The target was a lipid/polyisoprenoid-binding YceI-like domain-containing protein from Actinomycetes, or possibly one domain of it. Its site consisted mostly of loops, with a few adjoining strand residues, and mixed hydrophobic side chains with arginines.

Target sequence: MSVEGTWNLSVSTPVGTMKAVLELRVQDTVLTGVARGAGEEVPLGDLALDGDRLTWKQSVTKPMRLNLAFDVTVDGDTLRGTSRAGRLPASKVTGERRTAPERRA

The starting binder, an antibody Fv: VH: QVQLQQSGPRLVRPSQTLSLTCAISGDSITSKSNYWSWIRQSPSRGLEWLGRTYVYGTQTNDYAVSVKSRITVNPDTSRNQFTLQLNSVTPEDTALYYCARWRLINLAFDIWGQGTLVTVSS VL: QSALTQPASVSGSPGQSITISCTGTSSDVVDPDVVSWYQQHPDKAPKVLLYEVSKRPSGVSSRFSGSKSGNTASLTISGLQAEDQADYHCSSLDEDMYPVFGGGTKLTVL

Structure prediction before any mutation:
Amino acid sequence: MSVEGTWNLSVSTPVGTMKAVLELRVQDTVLTGVARGAGEEVPLGDLALDGDRLTWKQSVTKPMRLNLAFDVTVDGDTLRGTSRAGRLPASKVTGERRTAPERRA
Amino acid sequence: QVQLQQSGPRLVRPSQTLSLTCAISGDSITSKSNYWSWIRQSPSRGLEWLGRTYVYGTQTNDYAVSVKSRITVNPDTSRNQFTLQLNSVTPEDTALYYCARWRLINLAFDIWGQGTLVTVSS
Amino acid sequence: QSALTQPASVSGSPGQSITISCTGTSSDVVDPDVVSWYQQHPDKAPKVLLYEVSKRPSGVSSRFSGSKSGNTASLTISGLQAEDQADYHCSSLDEDMYPVFGGGTKLTVL
């Protein structure tokens, strides 16, 4: 039961829905990842998995500079949770693992 | 056109509760796009953000550390208004009080109430 | 103690350009990318002039412009006019995304 792969994320904010791609992989027993969206690619900070709970931070610059904290629960090929910038209202996050033509390990 | 109209007493005695109301017209207090805030102004401290409420979905309130133990901001969705309550006031709470709308899209206070000068004195 | 420092006063003559600064003590405390500016005439409520450093709301004159460098945002008023005489306040957000205000700047038009 791995969280590795490419995920299509939707983040429902009070001012609009944003889409992003999350890429997760394990390198030498360490989980790492990047997020892509709005023409940016950023590394994931503080990425952690505790059971089904996946958390990370990322800094984005579009539409404005925000430091986001993600806290999601992974269930097979779906994830759900929240994203927050400081104490602003939490945004809903949903995601689905992308089906790749790639071989699995 | 959005307007914020303030009301409430202008004289409050020390140790009592300062209570002000801000009525919203032209917008809904339940808007997912806006916080509803209280700010005060005095010669010694300038503009000072006191707190805010966000009513869409699960209501959340945030308060400035300096007043956190004494402040409550209460929305009233049926009347489309919100109140400031500041407990245990002292003469240091004498100030011009404003309500203001803070927009999530631009992170700024775009609409302000007319202001209420509150004097705390015996 | 404001986390944003403004000069107490600035003066200029009609037709000149003037600049008002707003400096954060540290980028860890106050976000320099989300500075907003407010104009306040005597006995009036503040009115937003700029948000996100340099963006103008509808109805605000293009004589008002904004910029930033490092932890300092600047409001520039070109073609200074008598009605520009007012107090000017900057605001930004702290690490919790709570609003903070500068101490204010009184602009005198000579």

All structures and binding outcomes described here were computed, and none was checked by experiment. Binder residues are marked VH or VL and numbered sequentially along each chain, rather than by an antibody scheme.

In the starting model, VH Tyr35, Tyr54, Asp62 and Trp102 joined CDR-L3 around the target's Arg87, Leu88 and Pro89. CDR-H3 also reached the target's Pro14, Val15 and Met64, while CDR-L1 met its Arg65. Each candidate was made from, and compared with, the best design up to that point, called the reference.

## Candidate 1: VH Tyr35Phe

As a result of VH Tyr35Phe in CDR-H1, predicted affinity decreased. The tyrosine had rested against the target's Leu88 and Pro89 and hydrogen-bonded to the backbone of its Arg87. Phenylalanine keeps the ring but lacks the hydroxyl, so losing that bond was a likely cause, although the variant could not be placed reliably. The starting design remained the reference.

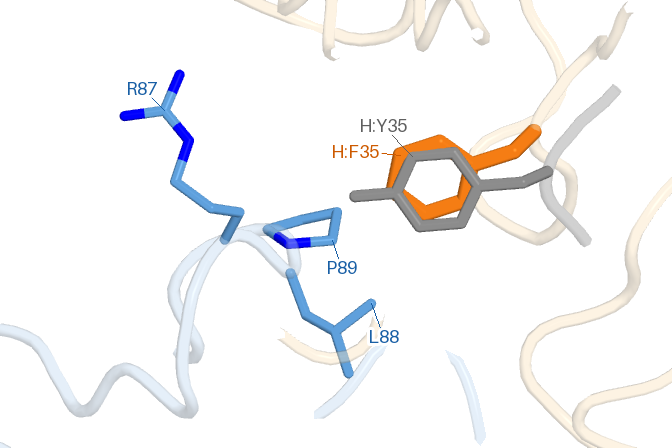
VH Tyr35Phe, with the old side chain in gray, the new one in orange and target Arg87, Leu88 and Pro89 in blue. Dashes in these pictures mark polar contacts in a single prediction; the text follows the consensus of the predictions, so the two can differ.

## Candidate 2: VH Thr60Tyr and VL Val34Ala

Together, VH Thr60Tyr in CDR-H2 and VL Val34Ala in CDR-L1 were expected to raise affinity for the target. Neither original residue had made a consistent contact. The longer tyrosine reached target Pro89 and hydrogen-bonded to the backbone of Ala90, while the alanine only grazed target Met64. Aromatic rings sit well against proline, making the tyrosine a plausible contributor, but neither substitution was tested alone. Both were carried forward.

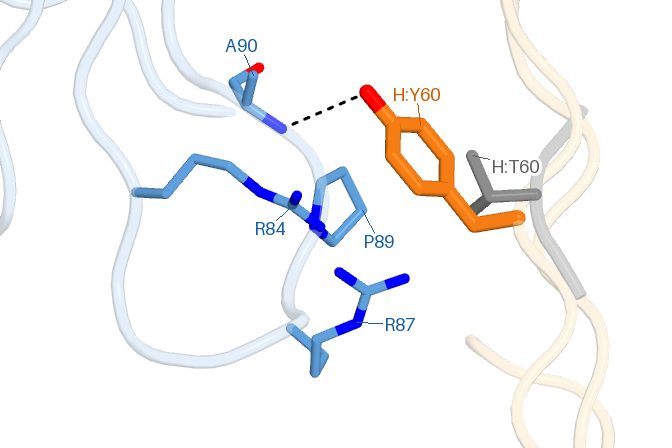
VH Thr60Tyr with target Arg84, Arg87, Pro89 and Ala90.

## Candidate 3: VH Tyr54Gln and VL Pro32Tyr

Versus the reference, the pairing of VH Tyr54Gln in CDR-H2 with VL Pro32Tyr in CDR-L1 was predicted to bind far worse. VH Tyr54 had lain against target Pro89, and VL Pro32 had just brushed target Arg65. No dependable model of the new complex emerged. Removing an aromatic surface, replacing a loop-stiffening proline with a bulky residue, or both could have been responsible.

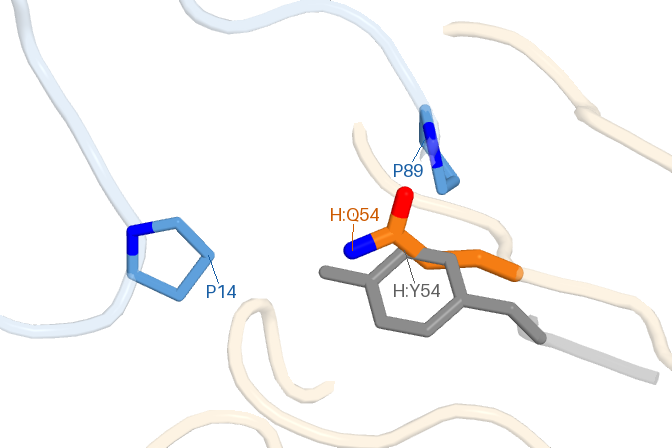
VH Tyr54Gln with target Pro14 and Pro89.

## Candidate 4: VL Asp96Thr

The binder carrying VL Asp96Thr in CDR-L3 roughly matched the reference in predicted binding. Threonine lost the aspartate's packing against target Arg87 but kept the hydrogen bond between the two backbones, which requires no particular side chain. A negative charge therefore seemed dispensable here, even beside an arginine. The reference stayed as it was.

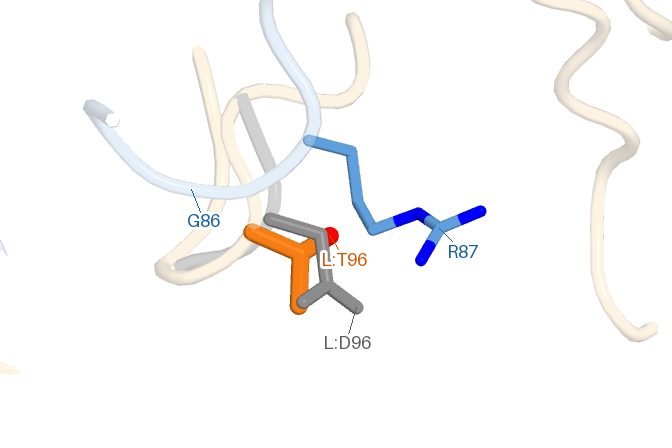
VL Asp96Thr with target Gly86 and Arg87.

## Candidate 5: VH Leu104Thr

With VH Leu104Thr in CDR-H3, computed affinity fell sharply. The leucine had spanned the target's Pro14 and Leu88, linking hydrophobic residues from separate loops. Threonine is shorter and partly polar, and probably could not bridge them, though the variant's position on the target was uncertain.

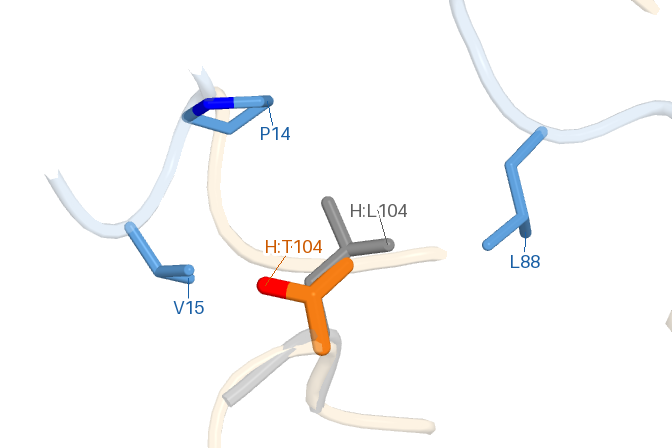
VH Leu104Thr laid onto the earlier design's pose, with target Pro14, Val15 and Leu88.

## Candidate 6: VL Asp96Ile

VL Asp96Ile in CDR-L3 was expected to strengthen binding to the target. Like aspartate, isoleucine lay against target Arg87 and shared a backbone hydrogen bond with it, so the contacts alone did not explain the gain. A larger nonpolar side chain may have suited the hydrocarbon stretch of the arginine, which would also fit the smaller threonine bringing no benefit. This candidate became the reference.

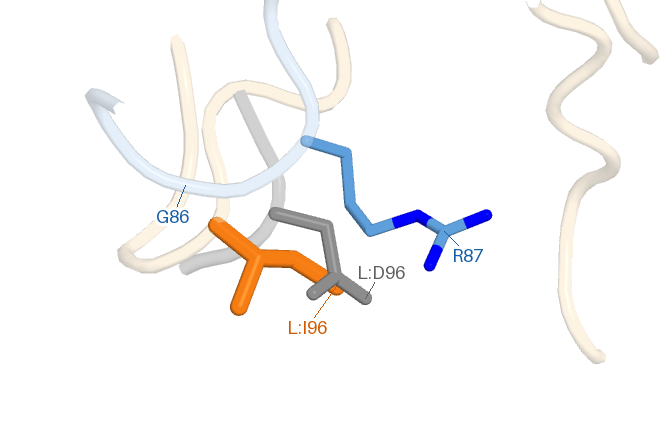
VL Asp96Ile with target Gly86 and Arg87.

## Candidate 7: VL Asp31Asn

Compared with the reference, VL Asp31Asn in CDR-L1 was predicted to bind far better. The aspartate had only skimmed the target's Met64 and Arg65, whereas asparagine formed a hydrogen bond to the Arg65 backbone. The two side chains are almost the same size, but the amide can donate hydrogen bonds and is easier to remove from water than a carboxylate. Either property could have helped beside the target's main chain. The substitution was kept.

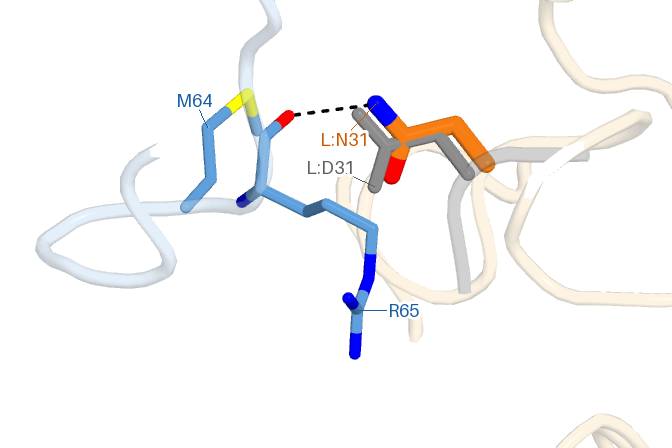
VL Asp31Asn with target Met64 and Arg65.

## Candidate 8: VL Met97Ile

The binder with VL Met97Ile in CDR-L3 underperformed the reference in modelled binding. Methionine had nestled against target Ala85 and Leu88. Isoleucine touched both and added Gly86, so no lost contact accounted for the decline. Its stiffer, branched shape may simply have fitted less comfortably than the flexible methionine, which stayed.

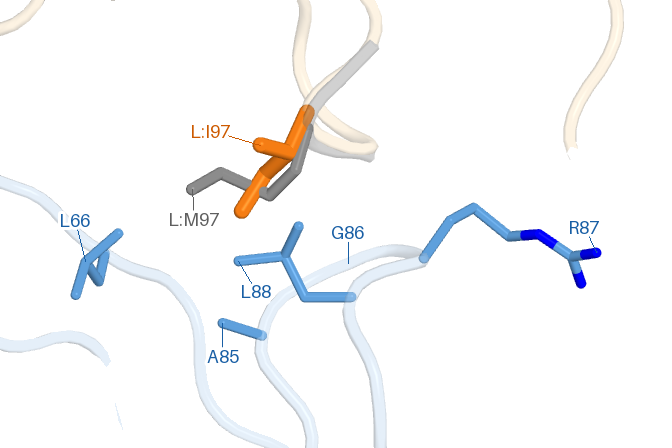
VL Met97Ile with target Leu66, Ala85, Gly86, Arg87 and Leu88.

## Candidate 9: VH Tyr60Arg

Following VH Tyr60Arg in CDR-H2, predicted affinity dropped. The tyrosine's contact with target Pro89 and its hydrogen bond to the Ala90 backbone both disappeared, and the new positive charge sat close to target Arg84. VH Leu104 picked up a contact with target Pro89, but this apparently did not offset the losses and the likely repulsion.

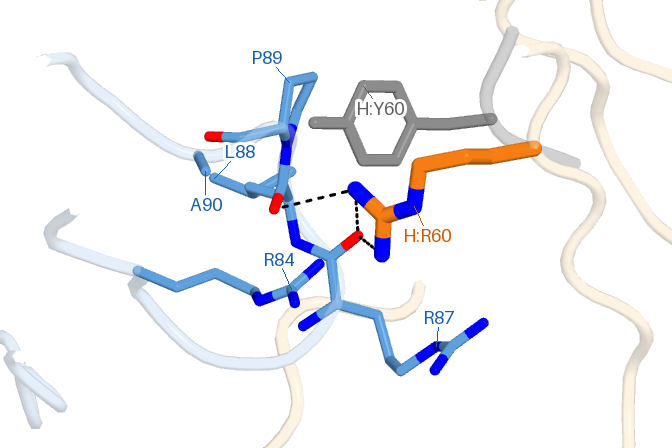
VH Tyr60Arg with target Arg84, Arg87, Leu88, Pro89 and Ala90.

## Candidate 10: VH Leu104Asp

VH Leu104Asp in CDR-H3 was expected to lower affinity greatly. Where leucine had covered target Pro14 and Leu88, aspartate offered a short, charged side chain, and the complex could no longer be modelled with confidence. Burying a carboxylate against nonpolar residues strips away its water without supplying a partner, a likely reason for the loss.

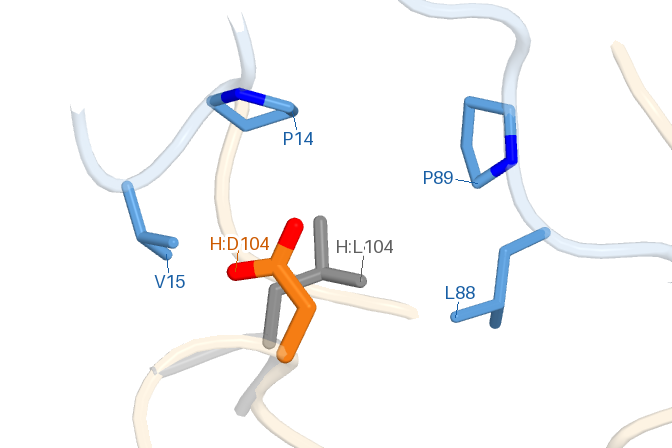
VH Leu104Asp laid onto the earlier design's pose, with target Pro14, Val15, Leu88 and Pro89.

## Candidate 11: VL Asp33Asn

Against the reference, VL Asp33Asn in CDR-L1 was computed to bind far worse. This aspartate had formed a salt bridge with target Arg65 in the starting design. In the reference, it hydrogen-bonded to that residue's backbone and leaned on target Met64. Asparagine kept only the Met64 contact, suggesting that the carboxylate mattered as a strong hydrogen-bond acceptor, as a charge near the arginine, or both. The same exchange thus had opposite effects at VL positions 31 and 33.

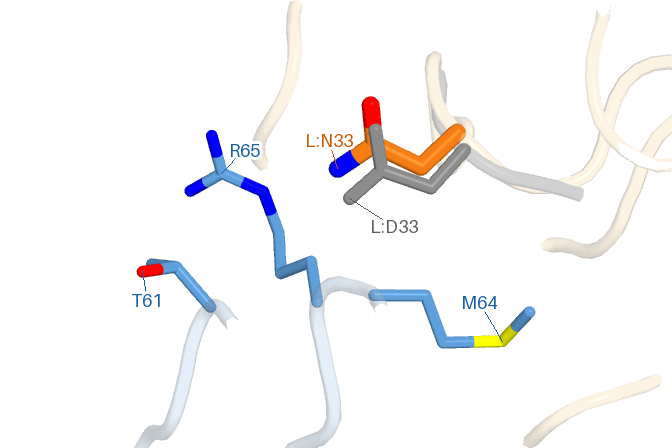
VL Asp33Asn with target Thr61, Met64 and Arg65.

## Candidate 12: VH Tyr54Met

Carrying VH Tyr54Met in CDR-H2, the binder fell short of the reference in predicted binding. Methionine still touched target Pro89, as tyrosine had. However, hydrogen bonds to the target's backbone were lost nearby, from VH Tyr35 to Arg87 and from VH Tyr60 to Ala90. The rigid ring may have held this target loop in position for its neighbors in a way that a flexible chain could not.

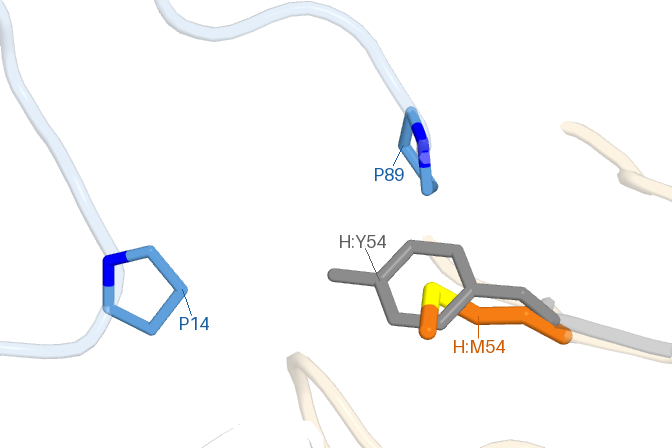
VH Tyr54Met with target Pro14 and Pro89.

## Candidate 13: VL Tyr98Phe

After VL Tyr98Phe in CDR-L3, predicted affinity held about level. Either ring lay against target Arg87, so the hydroxyl appeared to add little. VL Asp33 also gained a salt bridge with target Arg65 in this model, without an evident net benefit. The substitution was not carried forward.

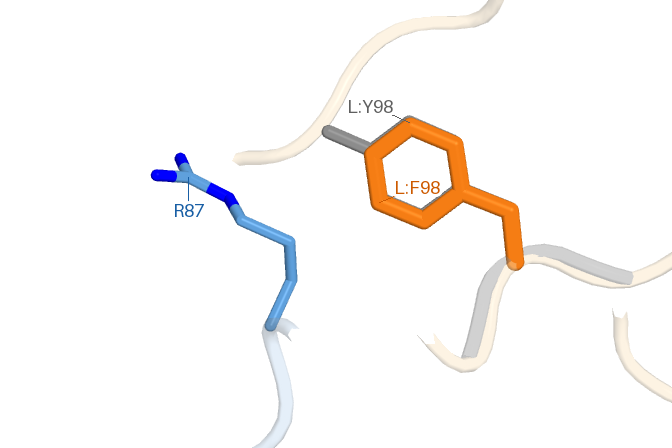
VL Tyr98Phe with target Arg87.

## Candidate 14: VH Arg52Gln

VH Arg52Gln in CDR-H2 was expected to weaken binding severely. The arginine had made only glancing contact with target Arg87 and Leu88, and glutamine made no lasting contact at all. Elsewhere, VH Tyr35 came away from target Leu88 and VL Met97 from target Ala85. With so little direct contact at stake, the arginine's role may have been to support the surrounding binder residues.

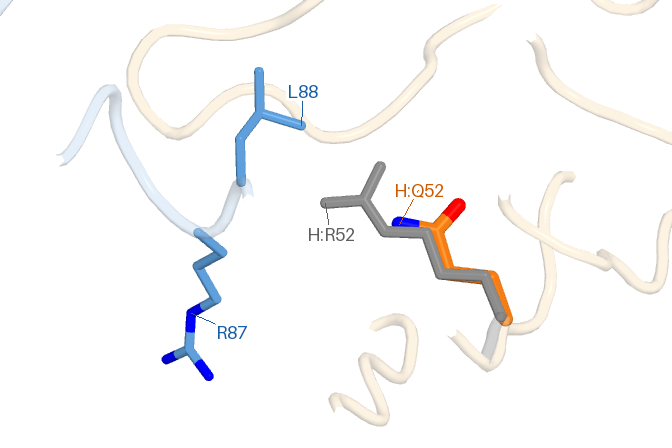
VH Arg52Gln with target Arg87 and Leu88.

## Candidate 15: VL Asp33Met

Relative to the reference, VL Asp33Met in CDR-L1 was predicted to bind worse. Methionine preserved the contact with target Met64 but lost the hydrogen bond to the Arg65 backbone, and VL Met97 traded target Ala85 for Leu66. This again pointed to a role for the carboxylate. The penalty was milder than with asparagine, perhaps because hydrophobic contact with target Met64 partly compensated.

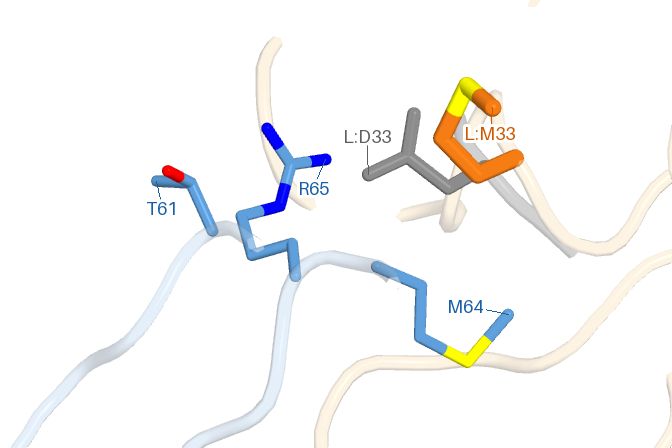
VL Asp33Met with target Thr61, Met64 and Arg65.

## Candidate 16: VH Leu104Glu

The binder bearing VH Leu104Glu in CDR-H3 trailed the reference by a wide margin in computed binding. It gave no trustworthy arrangement to compare with the leucine's contacts at target Pro14 and Leu88. Glutamate reaches farther than threonine or aspartate, yet all three fared badly, which suggested that the shared problem was polarity rather than length alone.

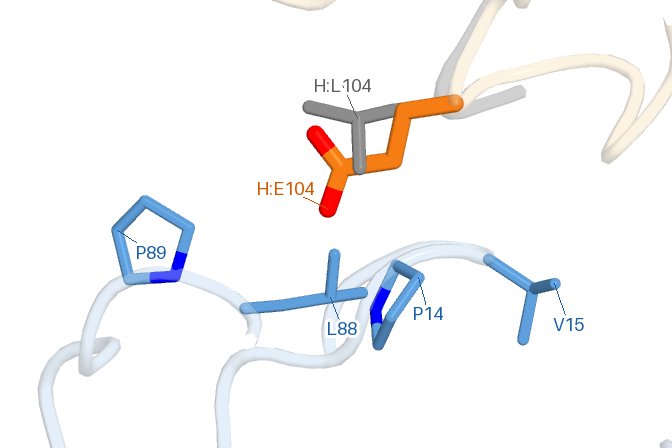
VH Leu104Glu with target Pro14, Val15, Leu88 and Pro89.

## Candidate 17: VL Ile96Glu and VL Met97Ala

As a result of VL Ile96Glu and VL Met97Ala, both in CDR-L3, modelled affinity decreased. Glutamate retained the isoleucine's packing and backbone hydrogen bond with target Arg87, without adding a salt bridge. Alanine still touched target Leu88 but no longer reached Ala85, and VH Tyr35 and Leu104 both lost contact with target Leu88. Looser hydrophobic packing was a plausible cause, though the effects of the two substitutions could not be separated.

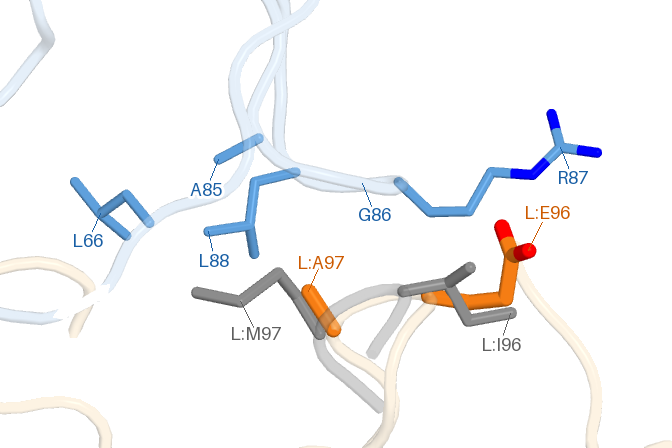
VL Ile96Glu and VL Met97Ala with target Leu66, Ala85, Gly86, Arg87 and Leu88.

## Candidate 18: VL Tyr98Asp

VL Tyr98Asp in CDR-L3 was expected to leave affinity essentially intact. Aspartate rested against target Arg87, as tyrosine had, and added a salt bridge. The same arginine gained packing from VH Asp62 and a hydrogen bond with the backbone of VH Tyr63, while VL Met97 reached target Leu66. These additions may have been offset by the loss of the ring and the cost of partly burying a charge. The reference was retained.

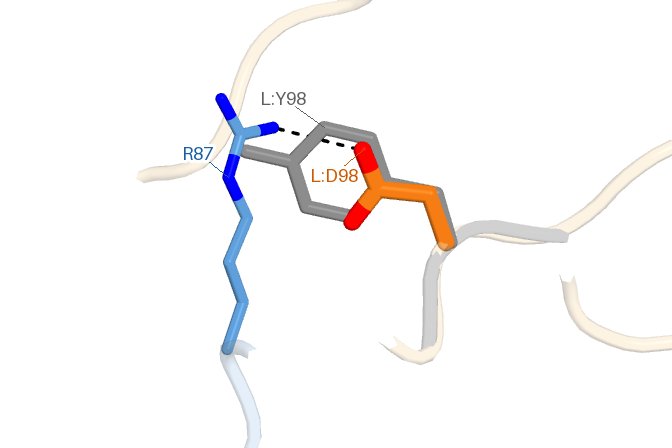
VL Tyr98Asp with target Arg87.

## The resulting design

The best design overall was candidate 7, which carried VH Thr60Tyr together with VL Asp31Asn, Val34Ala and Asp96Ile. It was predicted to bind far better than the start, and its interface was modelled with confidence.

Its sequence: VH: QVQLQQSGPRLVRPSQTLSLTCAISGDSITSKSNYWSWIRQSPSRGLEWLGRTYVYGTQYNDYAVSVKSRITVNPDTSRNQFTLQLNSVTPEDTALYYCARWRLINLAFDIWGQGTLVTVSS VL: QSALTQPASVSGSPGQSITISCTGTSSDVVNPDAVSWYQQHPDKAPKVLLYEVSKRPSGVSSRFSGSKSGNTASLTISGLQAEDQADYHCSSLDEIMYPVFGGGTKLTVL

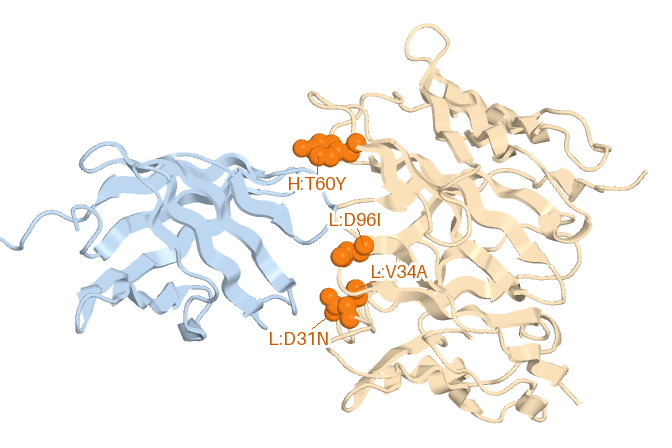
The whole final complex, with the target in pale blue, the binder in pale orange and the side chains that differ from the start as orange spheres.

## What this target wants from a binder

Around the target loop from Arg87 to Ala90, the predictions favored tyrosines at VH 35, 54 and 60. All three rings met target Pro89, and those at VH 35 and 60 also supplied hydrogen bonds to the loop's backbone. VH Arg52 was strongly preferred to glutamine despite scarcely touching the target.

At the hydrophobic center, they favored VH Leu104 between target Pro14 and Leu88, and the long, flexible VL Met97 against target Ala85 and Leu88. VH Trp102, Ile105 and Leu107 added nonpolar contacts but were never varied. Beside target Arg87, isoleucine did best at VL 96, while VL 98 accepted tyrosine, phenylalanine or aspartate about equally. Along the backbone of target Arg65, the preferred pairing was a neutral asparagine at VL 31 with a charged aspartate at VL 33.

The predictions argued against polar or acidic residues at VH 104, a positive charge at VH 60 near target Arg84, and giving up the hydroxyl at VH 35, the ring at VH 54 or the carboxylate at VL 33. Although the site was rich in arginine, acidic residues were not favored everywhere, and the predicted gains came with nonpolar packing and hydrogen bonds to the target's backbone.